Shaping a nanobody against a DUF4258 domain-containing protein

A lone tryptophan sits in a helix near the end of the target, a DUF4258 domain-containing protein. The binder is a nanobody with three variable loops, CDR1 to CDR3. Nothing here is measured: structures and effects on binding alike come from computer prediction.

The target: MRIQSNLKPRDYTEKEVCRIINPKQRDLYIKHRVFPIDMYPSVTDDGKDIIVYIFLIEETKELFLQWLNHTLE

The starting nanobody: DVQLVESGGGSVQAGGSLRLSCAASGKISDILVMGWFRQAPGKEREGVAAGYRISGGTYYADSVKGRFTVSLDNAENTVYLQMNSLKPEDTALYYCAAIRQGNSYDDGRDRVDYWGQGTQVTVSS

A model of the two together, with the target as the first chain:
């Protein structure tokens, strides 16, 4: 049996997206049913391995303000 | 390496208007969002309005929707806040804010990368 994916990956331009490395911000976006369209491994300036999650700005714009205000739940 | 300089604050009667400006200089090429926060006495700082520099999207707190307009002039690297129909509860110190692409979360770190010095807005009854 096949399970329907919620993910809809696509090509994107730098200006369409925001790069999210914060796990809490990512999980809160997903809780609101906003999913990343891409992800890739990276390294912080201090050498820590991370994953970068790519979200469309159009889908995250209102959540981002709530995140900044510490009101995103 | 990024400097934000606010102007335009002042005192006004309820129902009046003010326009805030914030000029950005320095290493601004990877700034994703510019916007405005405010802090009233005894309250937490809150986001008021924000604009995406490249995509052009804008966002507002519910308390200011329809009254405040944020706009960006990328040629002058300036963000504006037009405040109309001002109320006494809009009285606060208003801060320009800038957020870089790839801003990281930390329990002790600000979610905003750069702050201006603040400009006072006072709305009297």
């Amino acid at each position: 049996m096949r399970i329907q994916s919620n993910l809809k990956p696509r090509d994107y331009t730098e200006k369409e997206v925001c790069r999210i490395i914060n796990p809490k911000q990512r999980d809160l976006y997903i809780k609101h049913r906003v999913f990343p369209i891409d992800m890739y491994p990276s390294v912080t300036d201090d050498g820590k391995d991370i994953i970068v999650y790519i979200f469309l700005i159009e889908e995250t714009k209102e959540l981002f303000l709530q995140w900044l205000n510490h009101t995103l739940e | 390496d990024v400097q934000l300089v606010e102007s335009g604050g002042g005192s006004v009667q309820a129902g009046g208007s003010l326009r805030l400006s914030c000029a950005a200089s320095g290493k601004i090429s990877d700034i994703l969002v510019m916007g405005w926060f405010r802090q009233a006495p005894g309250k937490e700082r809150e986001g008021v309005a924000a604009g995406y520099r490249i995509s052009g999207g804008t966002y507002y707190a519910d308390s200011v929707k329809g009254r405040f307009t944020v706009s960006l002039d990328n040629a002058e690297n300036t963000v504006y806040l037009q405040m109309n129909s001002l109320k006494p509860e809009d009285t606060a110190l208003y801060y320009c804010a800038a957020i870089r692409q790839g801003n990281s979360y930390d329990d002790g770190r600000d979610r905003v990368d750069y702050w201006g010095q603040g400009t006072q807005v006072t709305v009297s009854s």

Residues are numbered sequentially along each chain, not by an antibody scheme. Every mutation is in the binder, and each mutant is made from and compared with the best so far, the working design.

The starting nanobody has no reliable placement on the target, so no contacts can be assigned to its CDR3 residue Tyr105. Is Tyr105→Thr tolerated without loss of predicted affinity? Yes, it is about unchanged. The placement stays uncertain, and the starting design is kept.

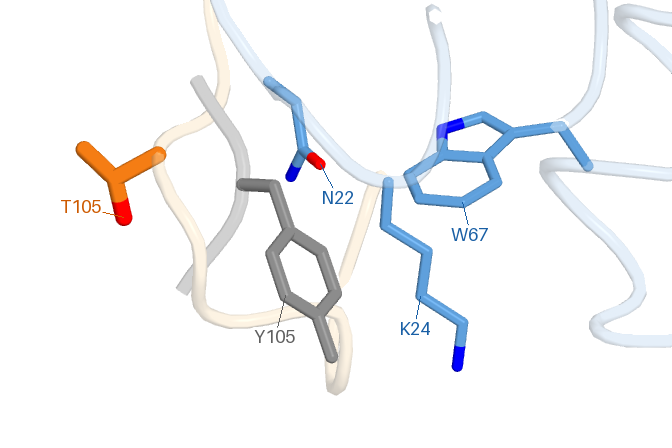
Tyr105→Thr near target Asn22, Lys24 and Trp67, with the old side chain gray, the new one orange and target residues blue. Here and below, any dashes link polar atoms that lie close in one sampled model; only those that persist from model to model count as bonds in the text.

Ile54 in CDR2 likewise has no assignable partner. Is Ile54→Leu, together with Tyr105→Thr, a predicted gain in affinity? Yes, it improves, and this mutant becomes the working design. A defined complex appears, with Leu54 against the target's Glu14 and Lys15 and the Thr105 backbone hydrogen-bonded to the target's Asn22. Since Thr105 alone changes little, leucine seems to matter, perhaps by fitting the carbon stems of those charged side chains, though it is never tried alone.

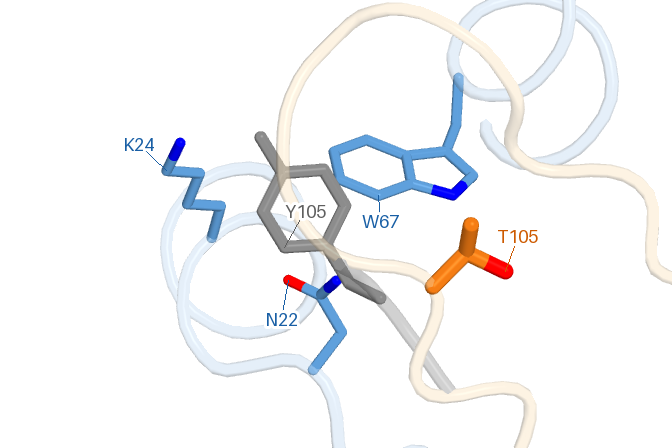
Tyr105→Thr with target Asn22, Lys24 and Trp67.

Ser55 in CDR2 grazes the target's Lys15 and Ile57. Is the Ser55→Thr mutant predicted to bind more tightly than the working design? No, less tightly. The complex becomes uncertain, possibly because a branched side chain crowds this spot.

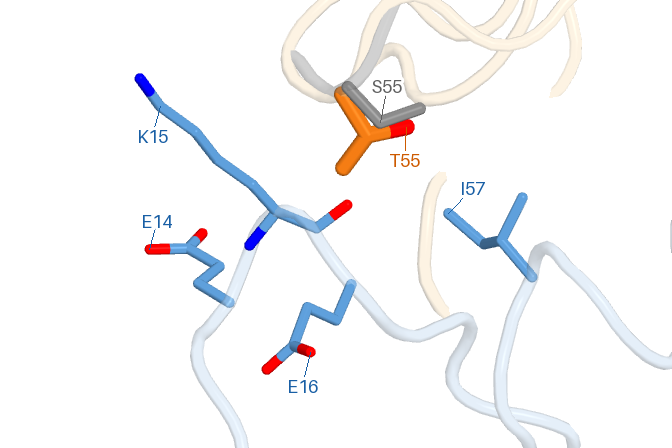
Ser55→Thr, laid onto the earlier design's pose, with target Lys15 and Ile57.

Asp110 in CDR3 only brushes the target's His70. Is predicted binding diminished by Asp110→Tyr? Yes, greatly, and no dependable placement remains. So faint a contact does not explain the loss; the aspartate may help shape its own loop.

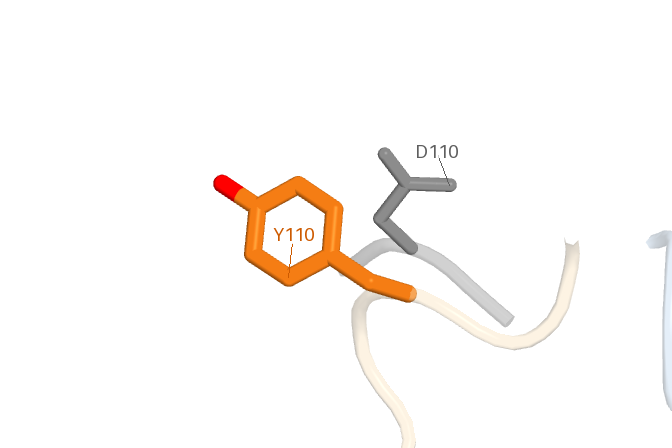
Asp110→Tyr, with no target residue close enough to be drawn.

Next door, Arg109 also skims the target's His70. What happens to predicted binding with Arg109→Leu? It stays about level, and arginine is kept. Leucine makes the same faint contact, suggesting that the positive charge contributes little.

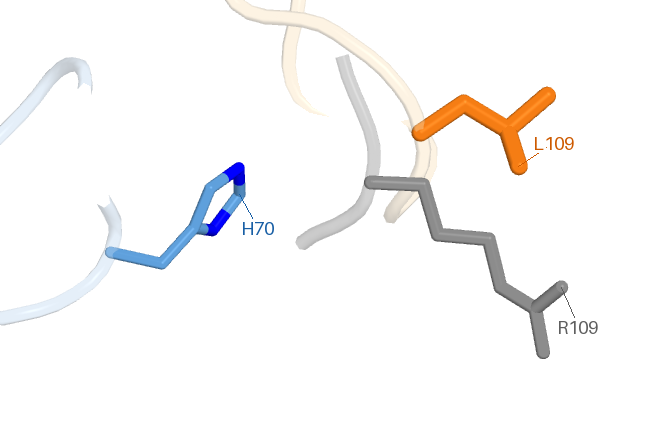
Arg109→Leu beside target His70.

Leu32 in CDR1 lightly touches the target's strand at Val17 and Cys18. Is there any predicted binding penalty from Leu32→Gln? None, and no bonus either, so leucine stays. Glutamine sits more firmly against Cys18, but the binder's Gln101 loses its hydrogen bond to the backbone of the target's Arg19, and the two effects may cancel.

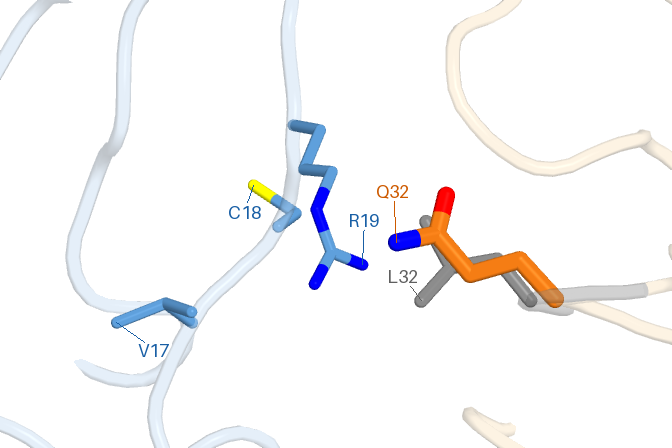
Leu32→Gln with target Val17, Cys18 and Arg19.

Arg111 in CDR3 lies against the target's Trp67, Leu68 and His70, hydrogen-bonding to His70 and the Trp67 backbone, while Asp110 just reaches His70. Are Asp110→Thr and Arg111→Trp tolerated together? No, predicted affinity falls steeply, and the binder has no clear placement. Tryptophan probably cannot reproduce arginine's bonds, but losing the aspartate could also be responsible.

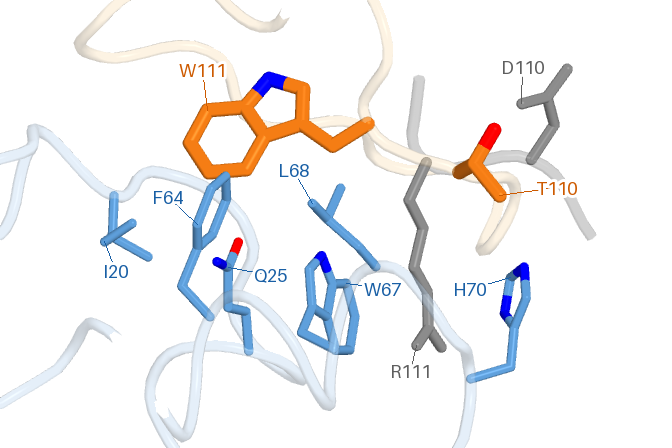
Arg111→Trp and Asp110→Thr with target Trp67, Leu68 and His70.

The binder's Ser55 borders the target's Lys15 and Ile57, and Ser104 in CDR3 rests on the target's Ile21. Do Ser55→Asp and Ser104→Gly bring a predicted gain in affinity? No, they reduce it and leave the complex ill defined. Aspartate may fit poorly despite the nearby lysine, or glycine may give up a useful contact and loosen the loop.

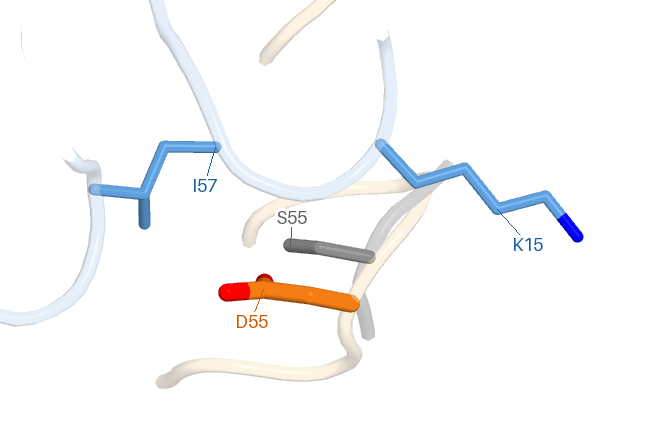
Ser55→Asp with target Lys15 and Ile57.

Gly102 in CDR3 forms a backbone-to-backbone hydrogen bond with the target's Arg19. Is the Gly102→Gln mutant expected to bind more tightly? No, less tightly, with an unreliable placement. Glycine permits close approaches and unusual backbone angles, which this pairing with the target's strand may require.

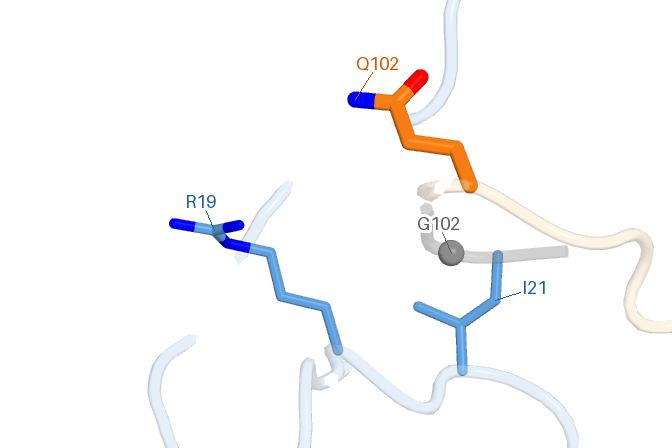
Gly102→Gln with target Arg19 and Ile21.

The binder's Thr105 bonds through its backbone to the target's Asn22, while Ser55 sits at the edge of the target's Lys15 and Ile57. Is predicted binding diminished by Ser55→Phe with Thr105→Ser? Yes, and the complex is no longer well defined. A bulky ring at 55 would fit the idea of crowding, though this pair cannot separate the causes.

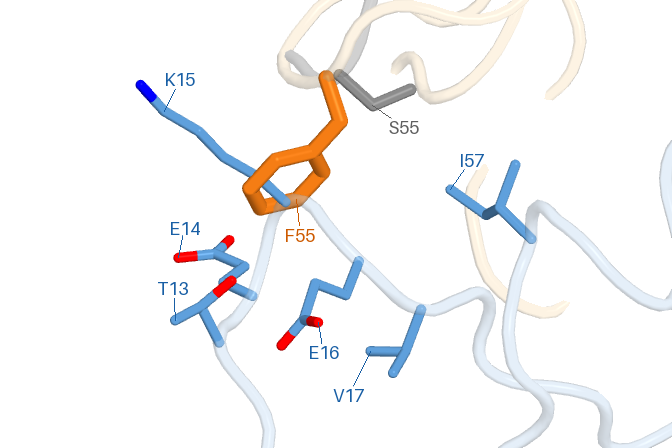
Ser55→Phe, laid onto the earlier design's pose, with target Glu14, Lys15 and Ile57.

In CDR2, Tyr52 leans on the target's Ile57 and Phe64, and Tyr59 on its Lys61 and Glu62. What happens to predicted binding with Tyr52→Phe and Tyr59→Arg? It deteriorates, and the placement becomes doubtful. Position 52 loses a hydroxyl, while 59 trades a flat ring for a positive charge near a lysine; either could be costly.

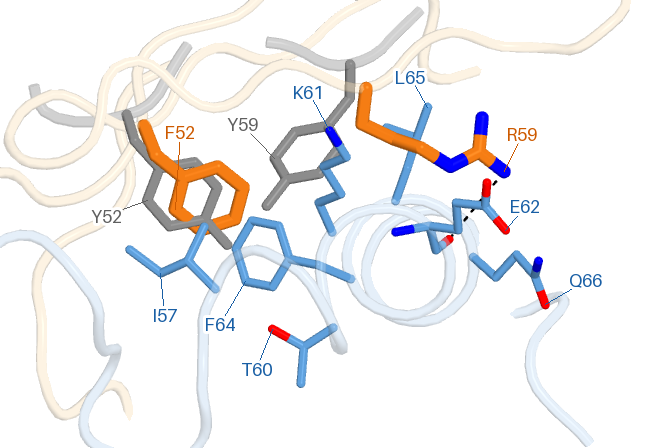
Tyr59→Arg and Tyr52→Phe with target Ile57, Lys61, Glu62 and Phe64.

Ile99 in CDR3 covers the target's Phe64 and Leu68, and the binder's Tyr52 meets the target's Phe64 and Ile57. Is there any predicted penalty from Tyr52→Lys with Ile99→Arg? Yes, a large one, with no trustworthy complex left. Both put a charge against a hydrophobic surface, where shedding water is likely to be expensive, though their shares are unknown.

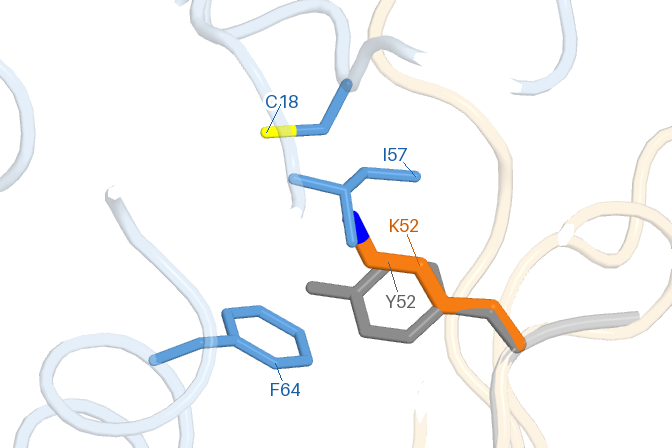
Tyr52→Lys, laid onto the earlier design's pose, with target Cys18, Ile57 and Phe64.

The binder's Arg111 both contacts and hydrogen-bonds to the target's Trp67 and His70. Is Arg111→Tyr tolerated on its own? No, predicted affinity drops and the placement is uncertain. A ring offers surface, but apparently cannot replace arginine's flexible reach and several hydrogen-bond donors.

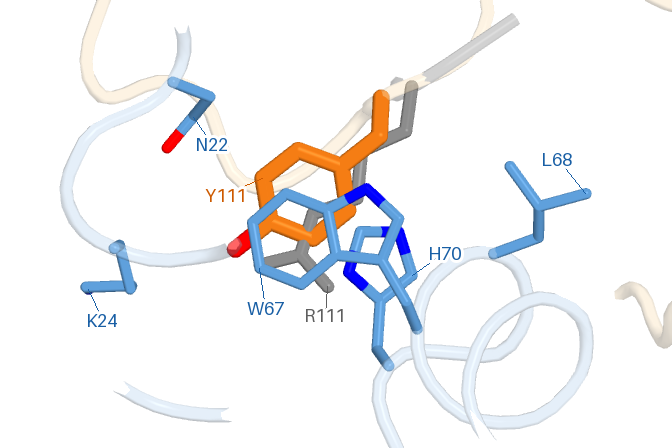
Arg111→Tyr with target Trp67, Leu68 and His70.

The same arginine also lies along the target's Leu68. Is Arg111→Ser a predicted gain-of-affinity substitution? No, it reduces affinity, again without a clear complex. Serine is polar but probably too short, so this position seems to need both length and hydrogen bonding.

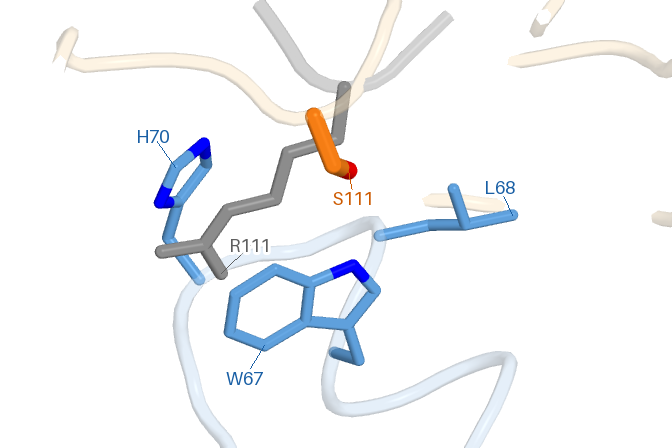
Arg111→Ser with target Trp67, Leu68 and His70.

Gly57 in the binder's CDR2 makes no steady contact with the target. Is the Gly57→Thr mutant predicted to bind more tightly? Yes, and it becomes the working design. Threonine nestles against the target's Ile57 and hydrogen-bonds to its Glu58, while the binder's Arg109 gains a backbone hydrogen bond to the target's His70. A methyl and a hydroxyl plausibly suit these adjoining greasy and acidic residues.

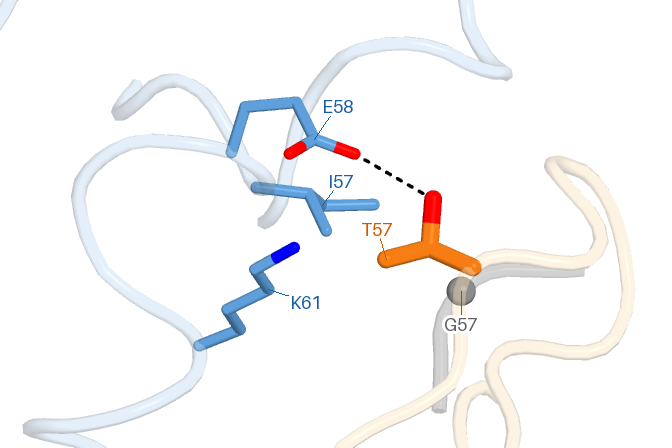
Gly57→Thr with target Ile57, Glu58 and Lys61.

Ala50 in CDR2 also lacks a steady partner. Is predicted binding diminished by Ala50→Thr? No, it is greatly enhanced, and this mutant is now the working design. Thr50 lightly touches the target's Leu65 and Leu68, and the binder's Leu32 settles against the target's Cys18. Meanwhile the binder's Tyr52 leaves the target's Phe64, and its Gly108 and Arg109 lose backbone hydrogen bonds to the target's His70. These contacts hardly explain so large a gain; threonine may fill a small gap and reseat the binder.

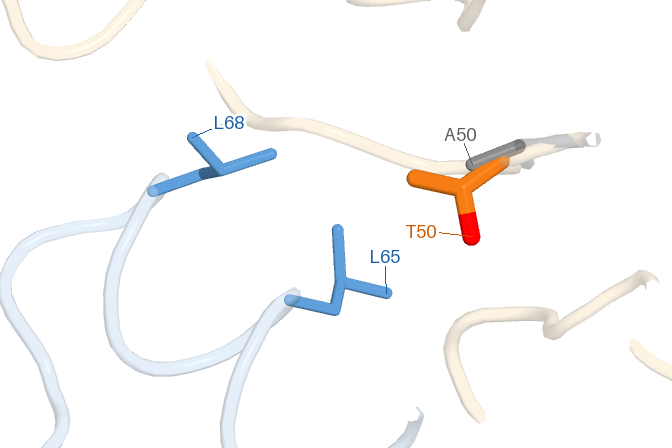
Ala50→Thr with target Leu65 and Leu68.

The binder's Ser55 still grazes the target's Lys15 and Ile57, and Thr105 now only brushes the target's Asn22. What happens to predicted binding with Ser55→Ala and Thr105→Ser? It stays about level, so neither is kept. Ala55 retains the light contacts and Ser105 makes a backbone hydrogen bond to Asn22, while the binder's Leu54 slips off the target's Glu14. Small size may matter more than a hydroxyl at 55.

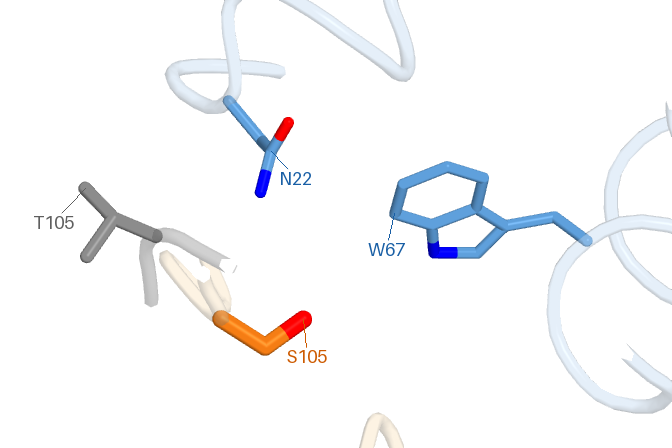
Thr105→Ser with target Asn22 and Trp67.

The best design overall carries Ala50→Thr, Ile54→Leu, Gly57→Thr and Tyr105→Thr. It is predicted to bind far better than the start, with a confidently modelled interface.

Its sequence: DVQLVESGGGSVQAGGSLRLSCAASGKISDILVMGWFRQAPGKEREGVATGYRLSGTTYYADSVKGRFTVSLDNAENTVYLQMNSLKPEDTALYYCAAIRQGNSTDDGRDRVDYWGQGTQVTVSS

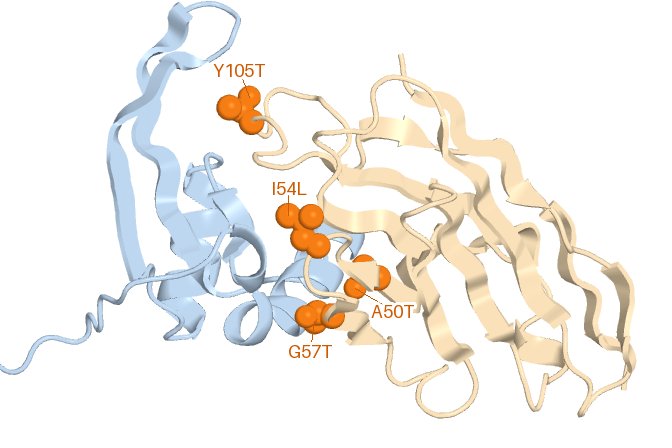
The whole final complex, with the target pale blue, the binder pale orange and side chains that differ from the start as orange spheres.

The predictions favor uncharged, largely hydrophobic cover for the target's helical face. The binder's Val33 and Ile99 meet the target's Phe64, its Phe37 and Ile99 meet Leu68, and its Tyr52 and Tyr59 spread over Ile57, Lys61, Glu62 and Leu65. Around these, the model prefers threonine at binder positions 50 and 57, the latter bonding to the target's Glu58, and leucine at 54 against the target's Glu14 and Lys15.

Hydrogen bonds secure the edges. Binder position 111 favors arginine for the target's Trp67 and His70, despite the like charge of the target's nearby Lys24. The binder's Gln101 bonds to the backbone of the target's Arg19, and its Gly47 backbone to the target's Asn69. Binder positions 32 and 109 appear more forgiving. The predictions argue against replacing the binder's Gly102, Asp110 or Arg111, against anything larger than serine at 55, and against putting charges at 52 and 99 together.